# Shaping a helical minibinder against CinA

One arginine stands out on the chosen site of damage-inducible protein CinA, a long, positively charged side chain beside a surface rich in leucine and valine. The binder is a 64-residue miniprotein whose first helix lies across this surface.

Target sequence, possibly one domain of the protein: MTARGLTLAVAESLTGGLVCAALTDVPGSSAVLRGGVVSYATELKASALGVDAGRLARTGPVDGLVAEQMALGAAAWGGADLAVATTGVAGPGPADGHPAGTVFVGLAWRGDGGEAAEGGAGEHQATHRAFHFPGDRAAVRRQSVGAALQEVLRQLDLADPLGSRRPDGPDHRRDAGGAHGDHSTRGRRRPA

Starting binder: MRRRRRRRRRRIKLLKVILRAVMPILIDELEENPGNENAEEIKEMIAKLMEFLMELDEAEEEEQ

The predicted pose of the binder on its target:
Amino acid sequence: MTARGLTLAVAESLTGGLVCAALTDVPGSSAVLRGGVVSYATELKASALGVDAGRLARTGPVDGLVAEQMALGAAAWGGADLAVATTGVAGPGPADGHPAGTVFVGLAWRGDGGEAAEGGAGEHQATHRAFHFPGDRAAVRRQSVGAALQEVLRQLDLADPLGSRRPDGPDHRRDAGGAHGDHSTRGRRRPA
Amino acid sequence: MRRRRRRRRRRIKLLKVILRAVMPILIDELEENPGNENAEEIKEMIAKLMEFLMELDEAEEEEQ
Repeated sequence: MTARGLTLAVAESLTGGLVCAALTDVPGSSAVLRGGVVSYATELKASALGVDAGRLARTGPVDGLVAEQMALGAAAWGGADLAVATTGVAGPGPADGHPAGTVFVGLAWRGDGGEAAEGGAGEHQATHRAFHFPGDRAAVRRQSVGAALQEVLRQLDLADPLGSRRPDGPDHRRDAGGAHGDHSTRGRRRPA
Repeated sequence: MRRRRRRRRRRIKLLKVILRAVMPILIDELEENPGNENAEEIKEMIAKLMEFLMELDEAEEEEQ
């Protein structure tokens, strides 16, 4: 009861509430989940979450910076320490100029001064990752939920000593199954 | 050192909820796509996430 733990807010588009549903399936989630917004219509990303309307007009809703701004908007709306956002094309066909399976996950968190004031509202920072998921509409949505939750986990684990306690990772980094997933890169996008 | 313990305490509950939310998603992927080329990696991830959750339970008890 003394200090409040970290909290999370969610902004969803293609996942339609499934990220929030996965979280609320966990008993005790009310202590950490502030809430979520399903901004499914493009203009609601601007009006409900404060995403830049000019960018929405230029790029459409399936865009990395849109995902970042959705996460920032959810964090502000929910008064949360972190927020995660999903926007993309579930399919079966292409939409908004992208093939089905194109998904951006946005992540917002309080900056390096993090807890600049105890309980204070330091500025949030944001990043995104791009994914191209295979499968039908249900598979794309399920993988998007998983990716969103894993991005929150990555942010919490990588920025904290818990990650430094991996006893026996193979020489380097990544313990994640599959393609590593992460190397502590903040840039997010591979330099290509 | 005191700062690291404080940060860990503030994040443990969220970490545990995230871990518990994501594991069913990973399990569903294995079941819905049994030919997944990354199936073994997903299984390994589930095991590591379960181990991580147990470590968090221990850390939380030690700080009480």

Structures and outcomes alike are computed rather than measured, with each verdict on binding drawn from scoring a predicted interface. Every variant makes its substitutions in the incumbent, the best binder so far, and is compared with it.

## p.Val22Gly and p.Asp28Tyr

Problem: What happens when the binder's first helix takes p.Val22Gly and p.Asp28Tyr?

Solution: The modelled interface deteriorates, so the starting binder remains the incumbent. Binder Val22 rests against target Leu149, which glycine hardly reaches. Tyr28 meets target Arg142 more fully than aspartate does, but the binder shifts and its Glu32 loses that contact. Glycine probably costs both hydrophobic packing and helix stability.

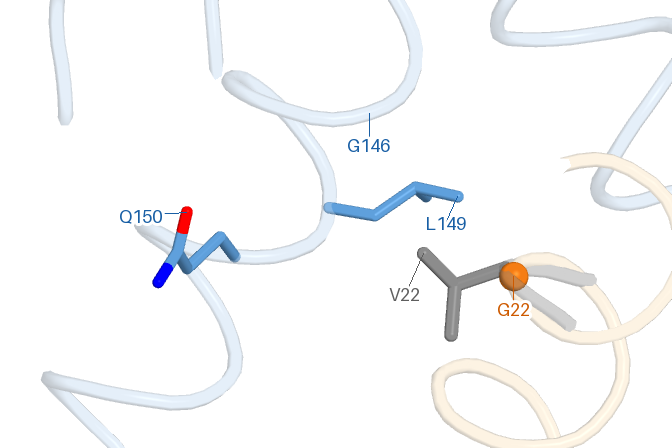
Binder p.Val22Gly near target Gly146, Leu149 and Gln150, with the old side chain gray, the new one orange and target residues blue. Throughout, dashed lines are the polar contacts of just the one model drawn; the discussion ignores those that don't recur across predictions.

## p.Arg4Met and p.Glu29Leu

Problem: Two charges leave the first helix through p.Arg4Met and p.Glu29Leu. How does the binder fare?

Solution: Predicted affinity is lower. Binder position 4 has no lasting target contact in either form. Binder Glu29, however, forms a salt bridge with target Arg142, whereas leucine only leans on target Gln143. Binder Glu32 takes over the bridge in a shifted pose, apparently without making up the loss.

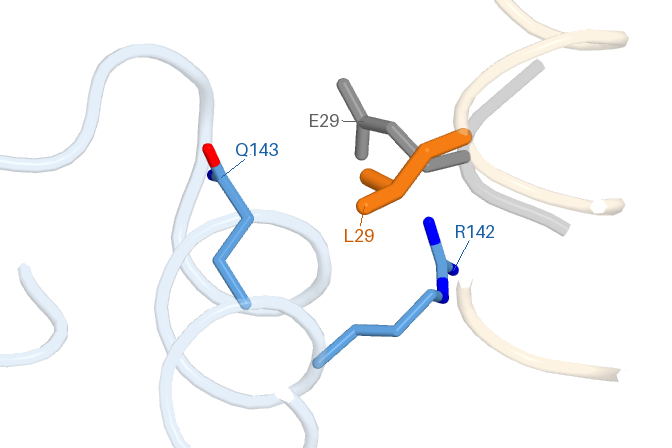
Binder p.Glu29Leu beside target Arg142 and Gln143.

## p.Arg8Phe and p.Glu32Asn

Problem: What do p.Arg8Phe and p.Glu32Asn do to the complex?

Solution: The variant is level by the score, and the incumbent stays. Neither residue at binder position 8 holds on to the target. Asn32 only grazes target Arg142, against which the longer glutamate lies, and the pose moves. That contact seems dispensable.

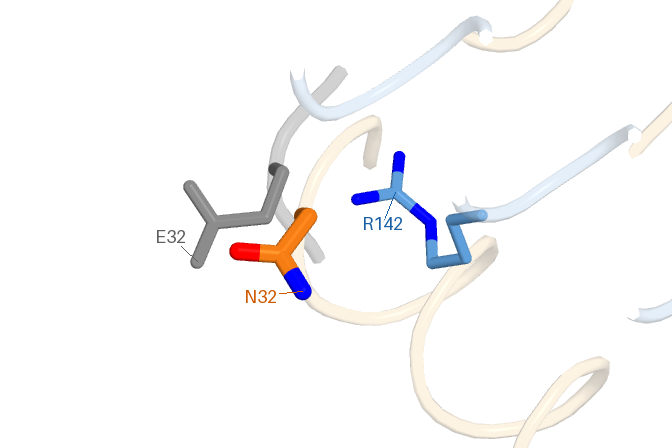
Binder p.Glu32Asn beside target Arg142.

## p.Arg10Thr and p.Lys48Phe

Problem: With p.Arg10Thr in the first helix and p.Lys48Phe in the second, which way does the prediction go?

Solution: Predicted affinity is essentially unchanged. Binder Thr10 gives up arginine's salt bridge to target Glu115 and its hydrogen bond to the backbone of target Arg4. It still sits against target Gly5 and Leu6 and hydrogen-bonds to the latter's backbone. Binder Phe48 gains contact with target Arg166, so a gain may mask a loss.

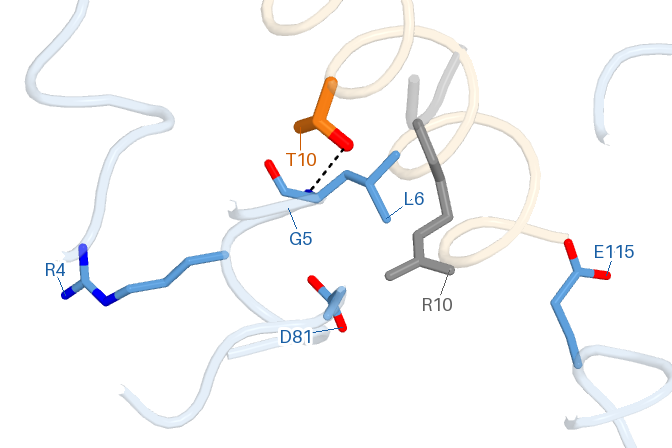
Binder p.Arg10Thr near target Arg4, Gly5, Leu6 and Glu115.

## p.Arg11His and p.Glu29Arg

Problem: What follows from combining p.Arg11His with p.Glu29Arg?

Solution: The pair is predicted to destabilize the complex severely. Binder His11 contacts target Leu6 and Leu156 but lacks arginine's hydrogen bond to the Leu156 backbone. Binder Arg29 loses the salt bridge to target Arg142 and finds no stable partner, although binder Glu32 bridges instead as the pose moves. Repulsion between the arginines is a plausible cause.

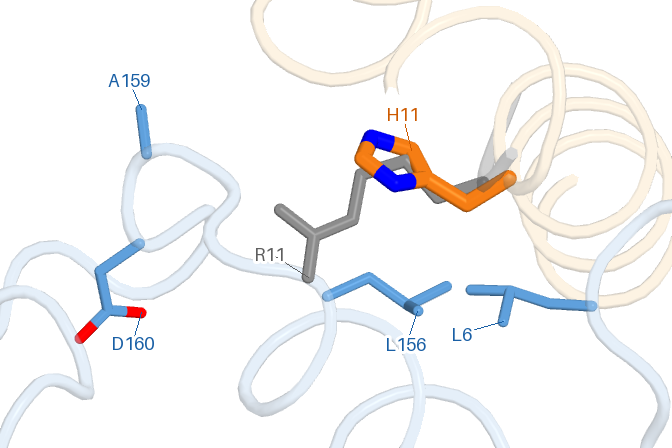
Binder p.Arg11His near target Leu6, Leu156 and Asp160.

## p.Ile18Tyr and p.Ala21Gly

Problem: In mid-helix, p.Ile18Tyr adds bulk and p.Ala21Gly removes it. What is the net effect?

Solution: The variant is far inferior by the score, and no reliable binding arrangement emerges. In the incumbent, binder Ile18 nestles against target Leu149 and Val152, and binder Ala21 against target Ala22 and Leu23. Tyrosine may be too large and polar for this snug patch, while glycine may loosen the helix. Either or both could be responsible.

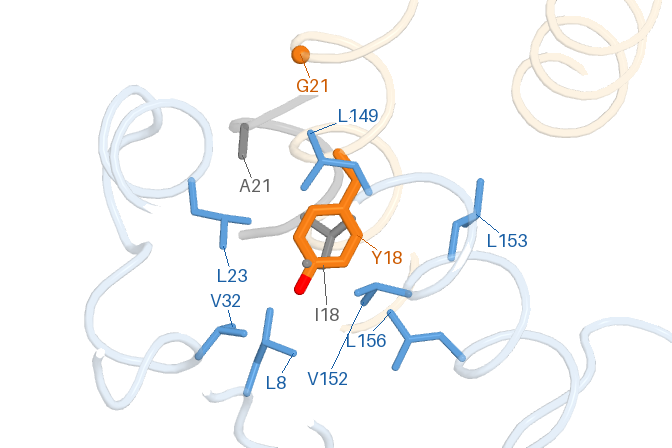
Binder p.Ile18Tyr and p.Ala21Gly near target Leu23, Leu149 and Val152.

## p.Arg8Asn and p.Leu15Gln

Problem: Two amides enter the first helix, p.Arg8Asn and p.Leu15Gln. How does the interface respond?

Solution: The modelled interface improves, and this variant becomes the incumbent. Binder Asn8 brushes target Asp160, while Gln15 lies against target Leu156 just as leucine does. The pose adjusts, bringing binder Val22 onto target Gly146 and binder Glu29 onto target Gln143. Better seating of the whole helix may explain the gain, which neither substitution can claim alone.

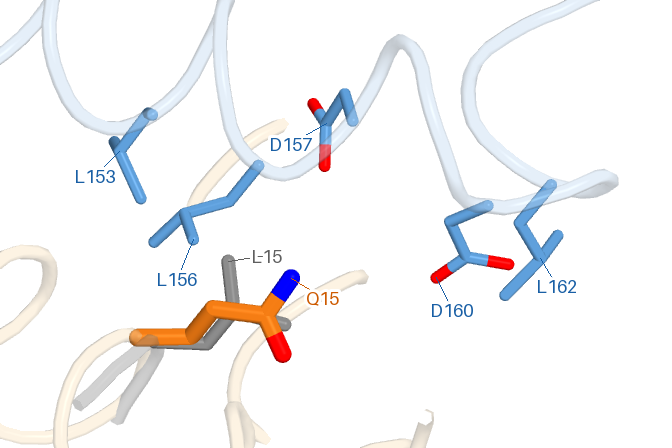
Binder p.Leu15Gln near target Leu153, Leu156 and Asp160.

## p.Arg11Val and p.Glu29Gln

Problem: On the binder now carrying Asn8 and Gln15, what do p.Arg11Val and p.Glu29Gln bring?

Solution: Together they are expected to reduce affinity. Binder Val11 contacts target Leu6 and Leu156, and in the shifted pose binder Gln15 supplies the hydrogen bond to the Leu156 backbone that Arg11 otherwise makes. Binder Gln29 loses the salt bridge to target Arg142 and scarcely meets target Gln143. Glutamine has nearly glutamate's shape, which suggests that the charge matters.

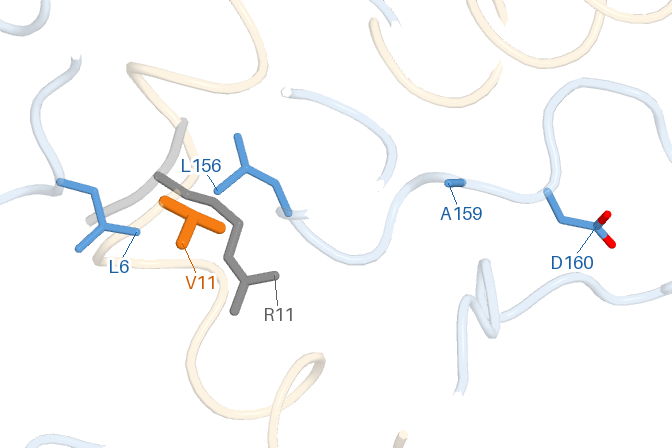
Binder p.Arg11Val near target Leu6, Leu156, Ala159 and Asp160.

## p.Lys13Arg and p.Glu55Ala

Problem: How does the binder respond to p.Lys13Arg in the first helix and p.Glu55Ala in the second?

Solution: The modelled interface holds steady, and neither substitution is kept. Binder Arg13 lies more fully on target Val32 than lysine does, while binder position 55 stays unengaged. Elsewhere, binder Ile25 gains contact with target Ala22, but binder Arg10 approaches the like charge of target Arg4. These effects may cancel.

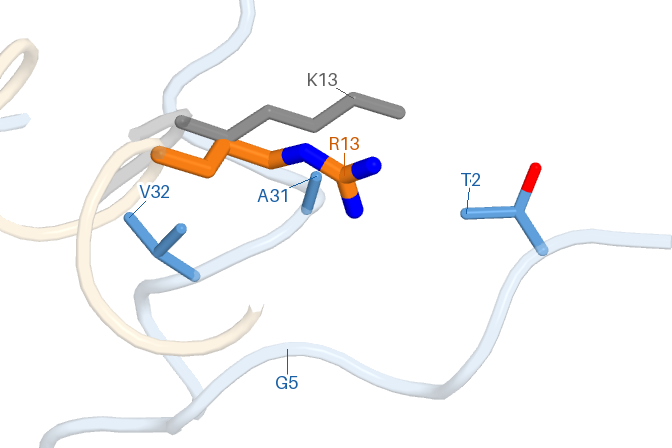
Binder p.Lys13Arg near target Ala31 and Val32.

## p.Gln15Met and p.Leu19Phe

Problem: One helical turn apart lie p.Gln15Met and p.Leu19Phe. What is their combined effect?

Solution: Predicted affinity is lower. Binder position 15 still rests on target Leu156, and binder position 19 on target Leu153, so the contacts do not explain the decline. Offering more hydrophobic surface to these leucines is not enough.

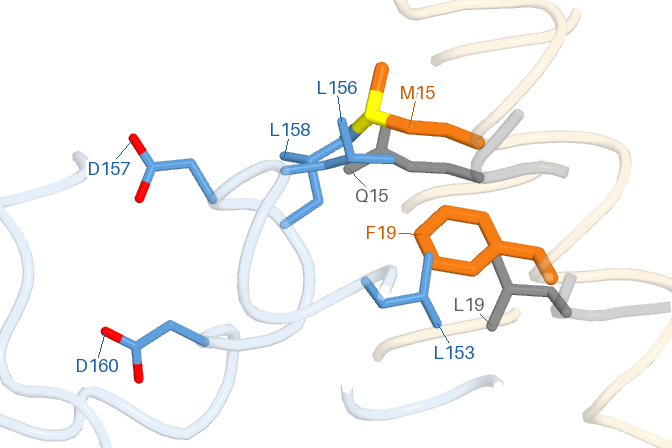
Binder p.Gln15Met and p.Leu19Phe near target Leu153 and Leu156.

## p.Arg11Leu and p.Ala21Ser

Problem: Where do p.Arg11Leu and p.Ala21Ser leave the binder?

Solution: They leave it about equal by the score, so the incumbent stands. Binder Leu11 trades the hydrogen bond to target Leu156 for nonpolar contact with target Leu6 and Leu156. Binder Ser21 keeps alanine's packing and adds a hydrogen bond to the backbone of target Ala22, while binder Arg10 and Leu14 lose contacts. Arg11 appears replaceable, which points toward position 29 in the earlier paired losses.

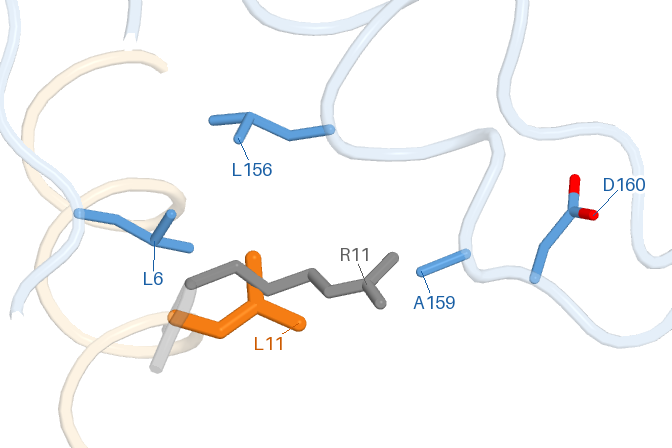
Binder p.Arg11Leu near target Leu6, Leu156 and Asp160.

## p.Leu14Ile and p.Asn33Leu

Problem: What comes of p.Leu14Ile in the first helix and p.Asn33Leu in the following loop?

Solution: The modelled interface deteriorates. Binder Leu14 fits among target Leu6, Leu8, Val32 and Leu156, but isoleucine, which branches nearer the backbone, misses Leu8. Binder Leu33 loses asparagine's faint contact with target Arg142. The pose shifts and binder Glu29 loses its salt bridge, which new bridges from binder Arg11 and Glu32 apparently cannot offset.

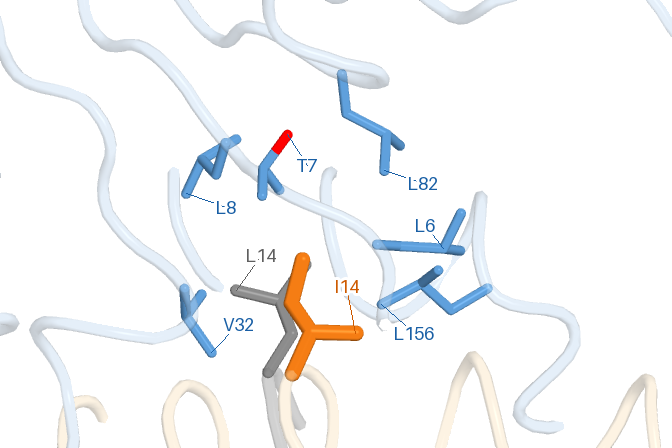
Binder p.Leu14Ile among target Leu6, Leu8, Val32 and Leu156.

## p.Val22His and p.Ile25Leu

Problem: How do p.Val22His and p.Ile25Leu, on the same helical face, affect the prediction?

Solution: They are predicted to destabilize the complex. Binder His22 keeps target Leu149 but exchanges target Gly146 for Gln150. Binder Leu25 keeps target Val145 and loses isoleucine's contact with target Arg142. As the pose also moves, a reasonable inference is that compact side chains branched near the backbone seat this stretch better.

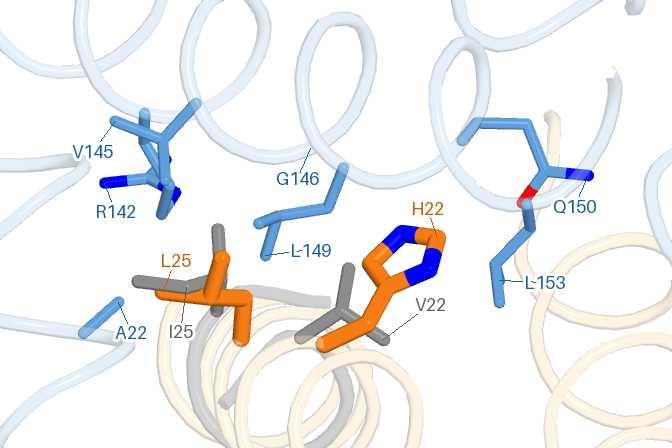
Binder p.Val22His and p.Ile25Leu near target Arg142, Val145, Gly146, Leu149 and Gln150.

## p.Gln15Arg and p.Glu63Tyr

Problem: What results from p.Gln15Arg together with p.Glu63Tyr near the binder's C-terminus?

Solution: The variant is inferior by the score. Binder Arg15 retains glutamine's contact with target Leu156, hydrogen-bonds to its backbone and forms salt bridges with target Asp157 and Asp160. Binder Arg11 loses its own bond to that backbone, and binder position 63 stays clear of the target. The contacts hardly explain the loss, though exposed salt bridges often add little because water competes for the charges.

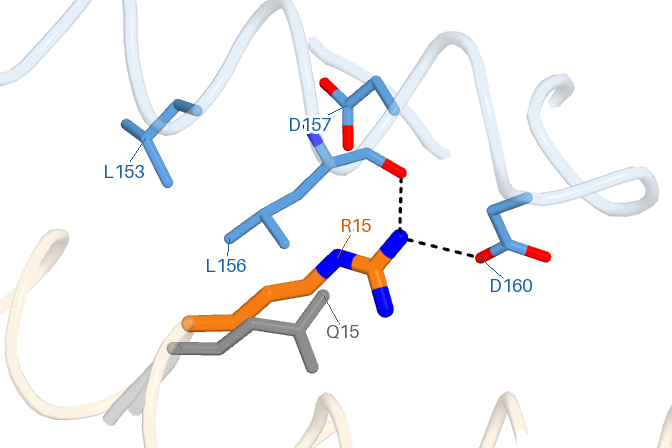
Binder p.Gln15Arg near target Leu156, Asp157 and Asp160.

## p.Ile25Val and p.Met45Ile

Problem: Each helix receives a conservative substitution, p.Ile25Val and p.Met45Ile. What is the outcome?

Solution: The pair is expected to enhance affinity, and both pass into the new incumbent. Binder Val25 rests on target Arg142 and Val145 as isoleucine does, and binder position 45 still only skims target Gln150. The contacts leave the gain unexplained; a subtly better fit, at the interface or within the binder, is possible.

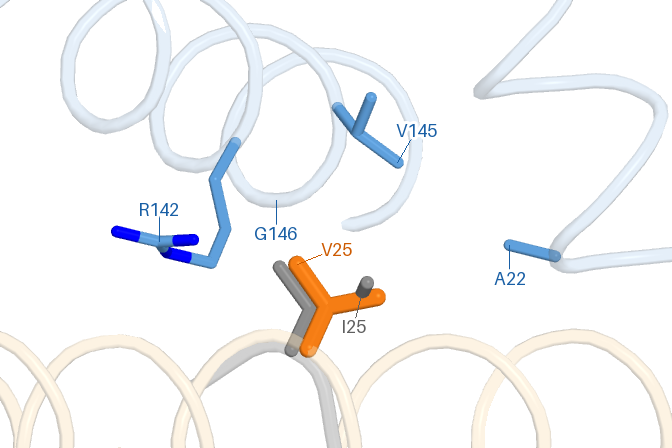
Binder p.Ile25Val near target Arg142, Val145 and Gly146.

## p.Asn8Ala and p.Arg11Lys

Problem: With Val25 and Ile45 in place, what do p.Asn8Ala and p.Arg11Lys do?

Solution: Predicted affinity barely moves, and the incumbent is retained. Binder Ala8 reaches target Leu162, whereas Asn8 now has no lasting partner. Binder Lys11 keeps arginine's contacts with target Leu6 and Leu156 and adds a hydrogen bond to the Leu156 backbone. Binder Arg10 nears target Arg4, a like-charge pairing that may offset these gains.

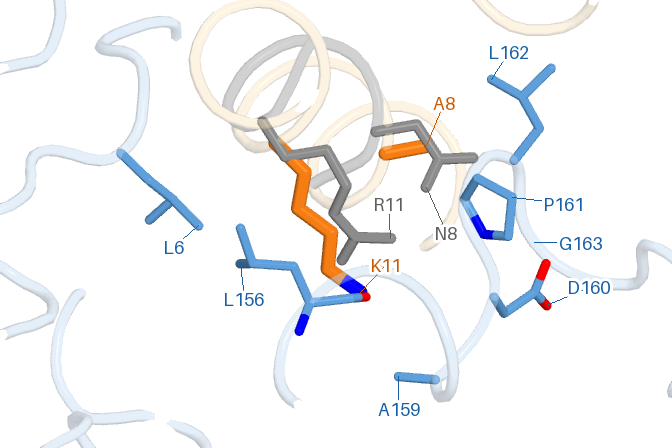
Binder p.Asn8Ala and p.Arg11Lys near target Leu6, Leu156 and Leu162.

## p.Arg11Lys and p.Pro24Asn

Problem: What happens when p.Arg11Lys is paired with p.Pro24Asn instead?

Solution: This combination is expected to reduce affinity. Binder Lys11 keeps target Leu6 and Leu156, and binder Asn24 grazes target Val26, where proline has no steady contact. The pose shifts, however, and binder Lys13, Ala21 and Val22 lose target Val32, Ala22 and Gly146, respectively. Since Lys11 is tolerated alongside Ala8, suspicion falls on removing the proline, which may bend the helix to suit the target.

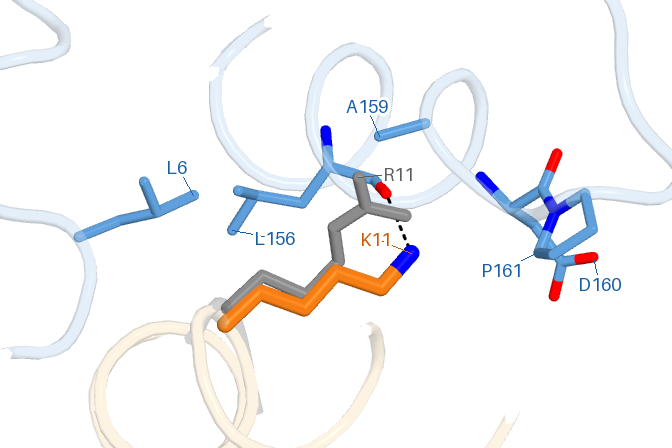
Binder p.Arg11Lys near target Leu6 and Leu156.

## What CinA asks of a binder

The best design carries p.Arg8Asn, p.Leu15Gln, p.Ile25Val and p.Met45Ile. Its interface is confidently modelled, and its predicted affinity is higher than the starting binder's.

Final binder: MRRRRRRNRRRIKLQKVILRAVMPVLIDELEENPGNENAEEIKEIIAKLMEFLMELDEAEEEEQ

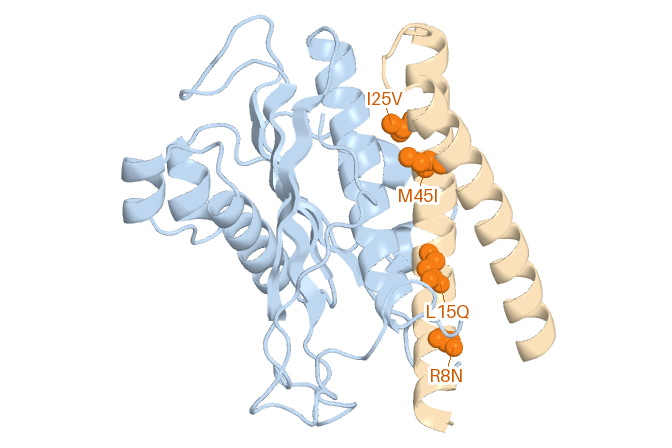
The whole final complex, with the target pale blue, the binder pale orange and the side chains that differ from the start as orange spheres.

The predictions favor a helix with a closely fitted aliphatic face, though paired substitutions make each preference an inference. Binder Leu14 sits among target Leu6, Leu8, Val32 and Leu156, and binder Val17 covers target Val26, Ser29 and Val32. Binder Ile18 and Leu19 meet the target helix bearing Leu149 and Leu153. Further along, the favored binder side chains are compact: alanine or perhaps serine at 21, and valine at 22 and 25.

At the edges, the predictions favor binder Glu29 paired with target Arg142, since every variant that breaks this bridge fares worse, even when binder Glu32 steps in. They also favor keeping binder Gln15 and Pro24, while binder positions 8, 10, 11, 13 and 32 allow some variety. They disfavor glycine or bulky rings in the central face, a neutral or positive side chain at binder position 29, and new salt bridges gained at the expense of the helix's fit.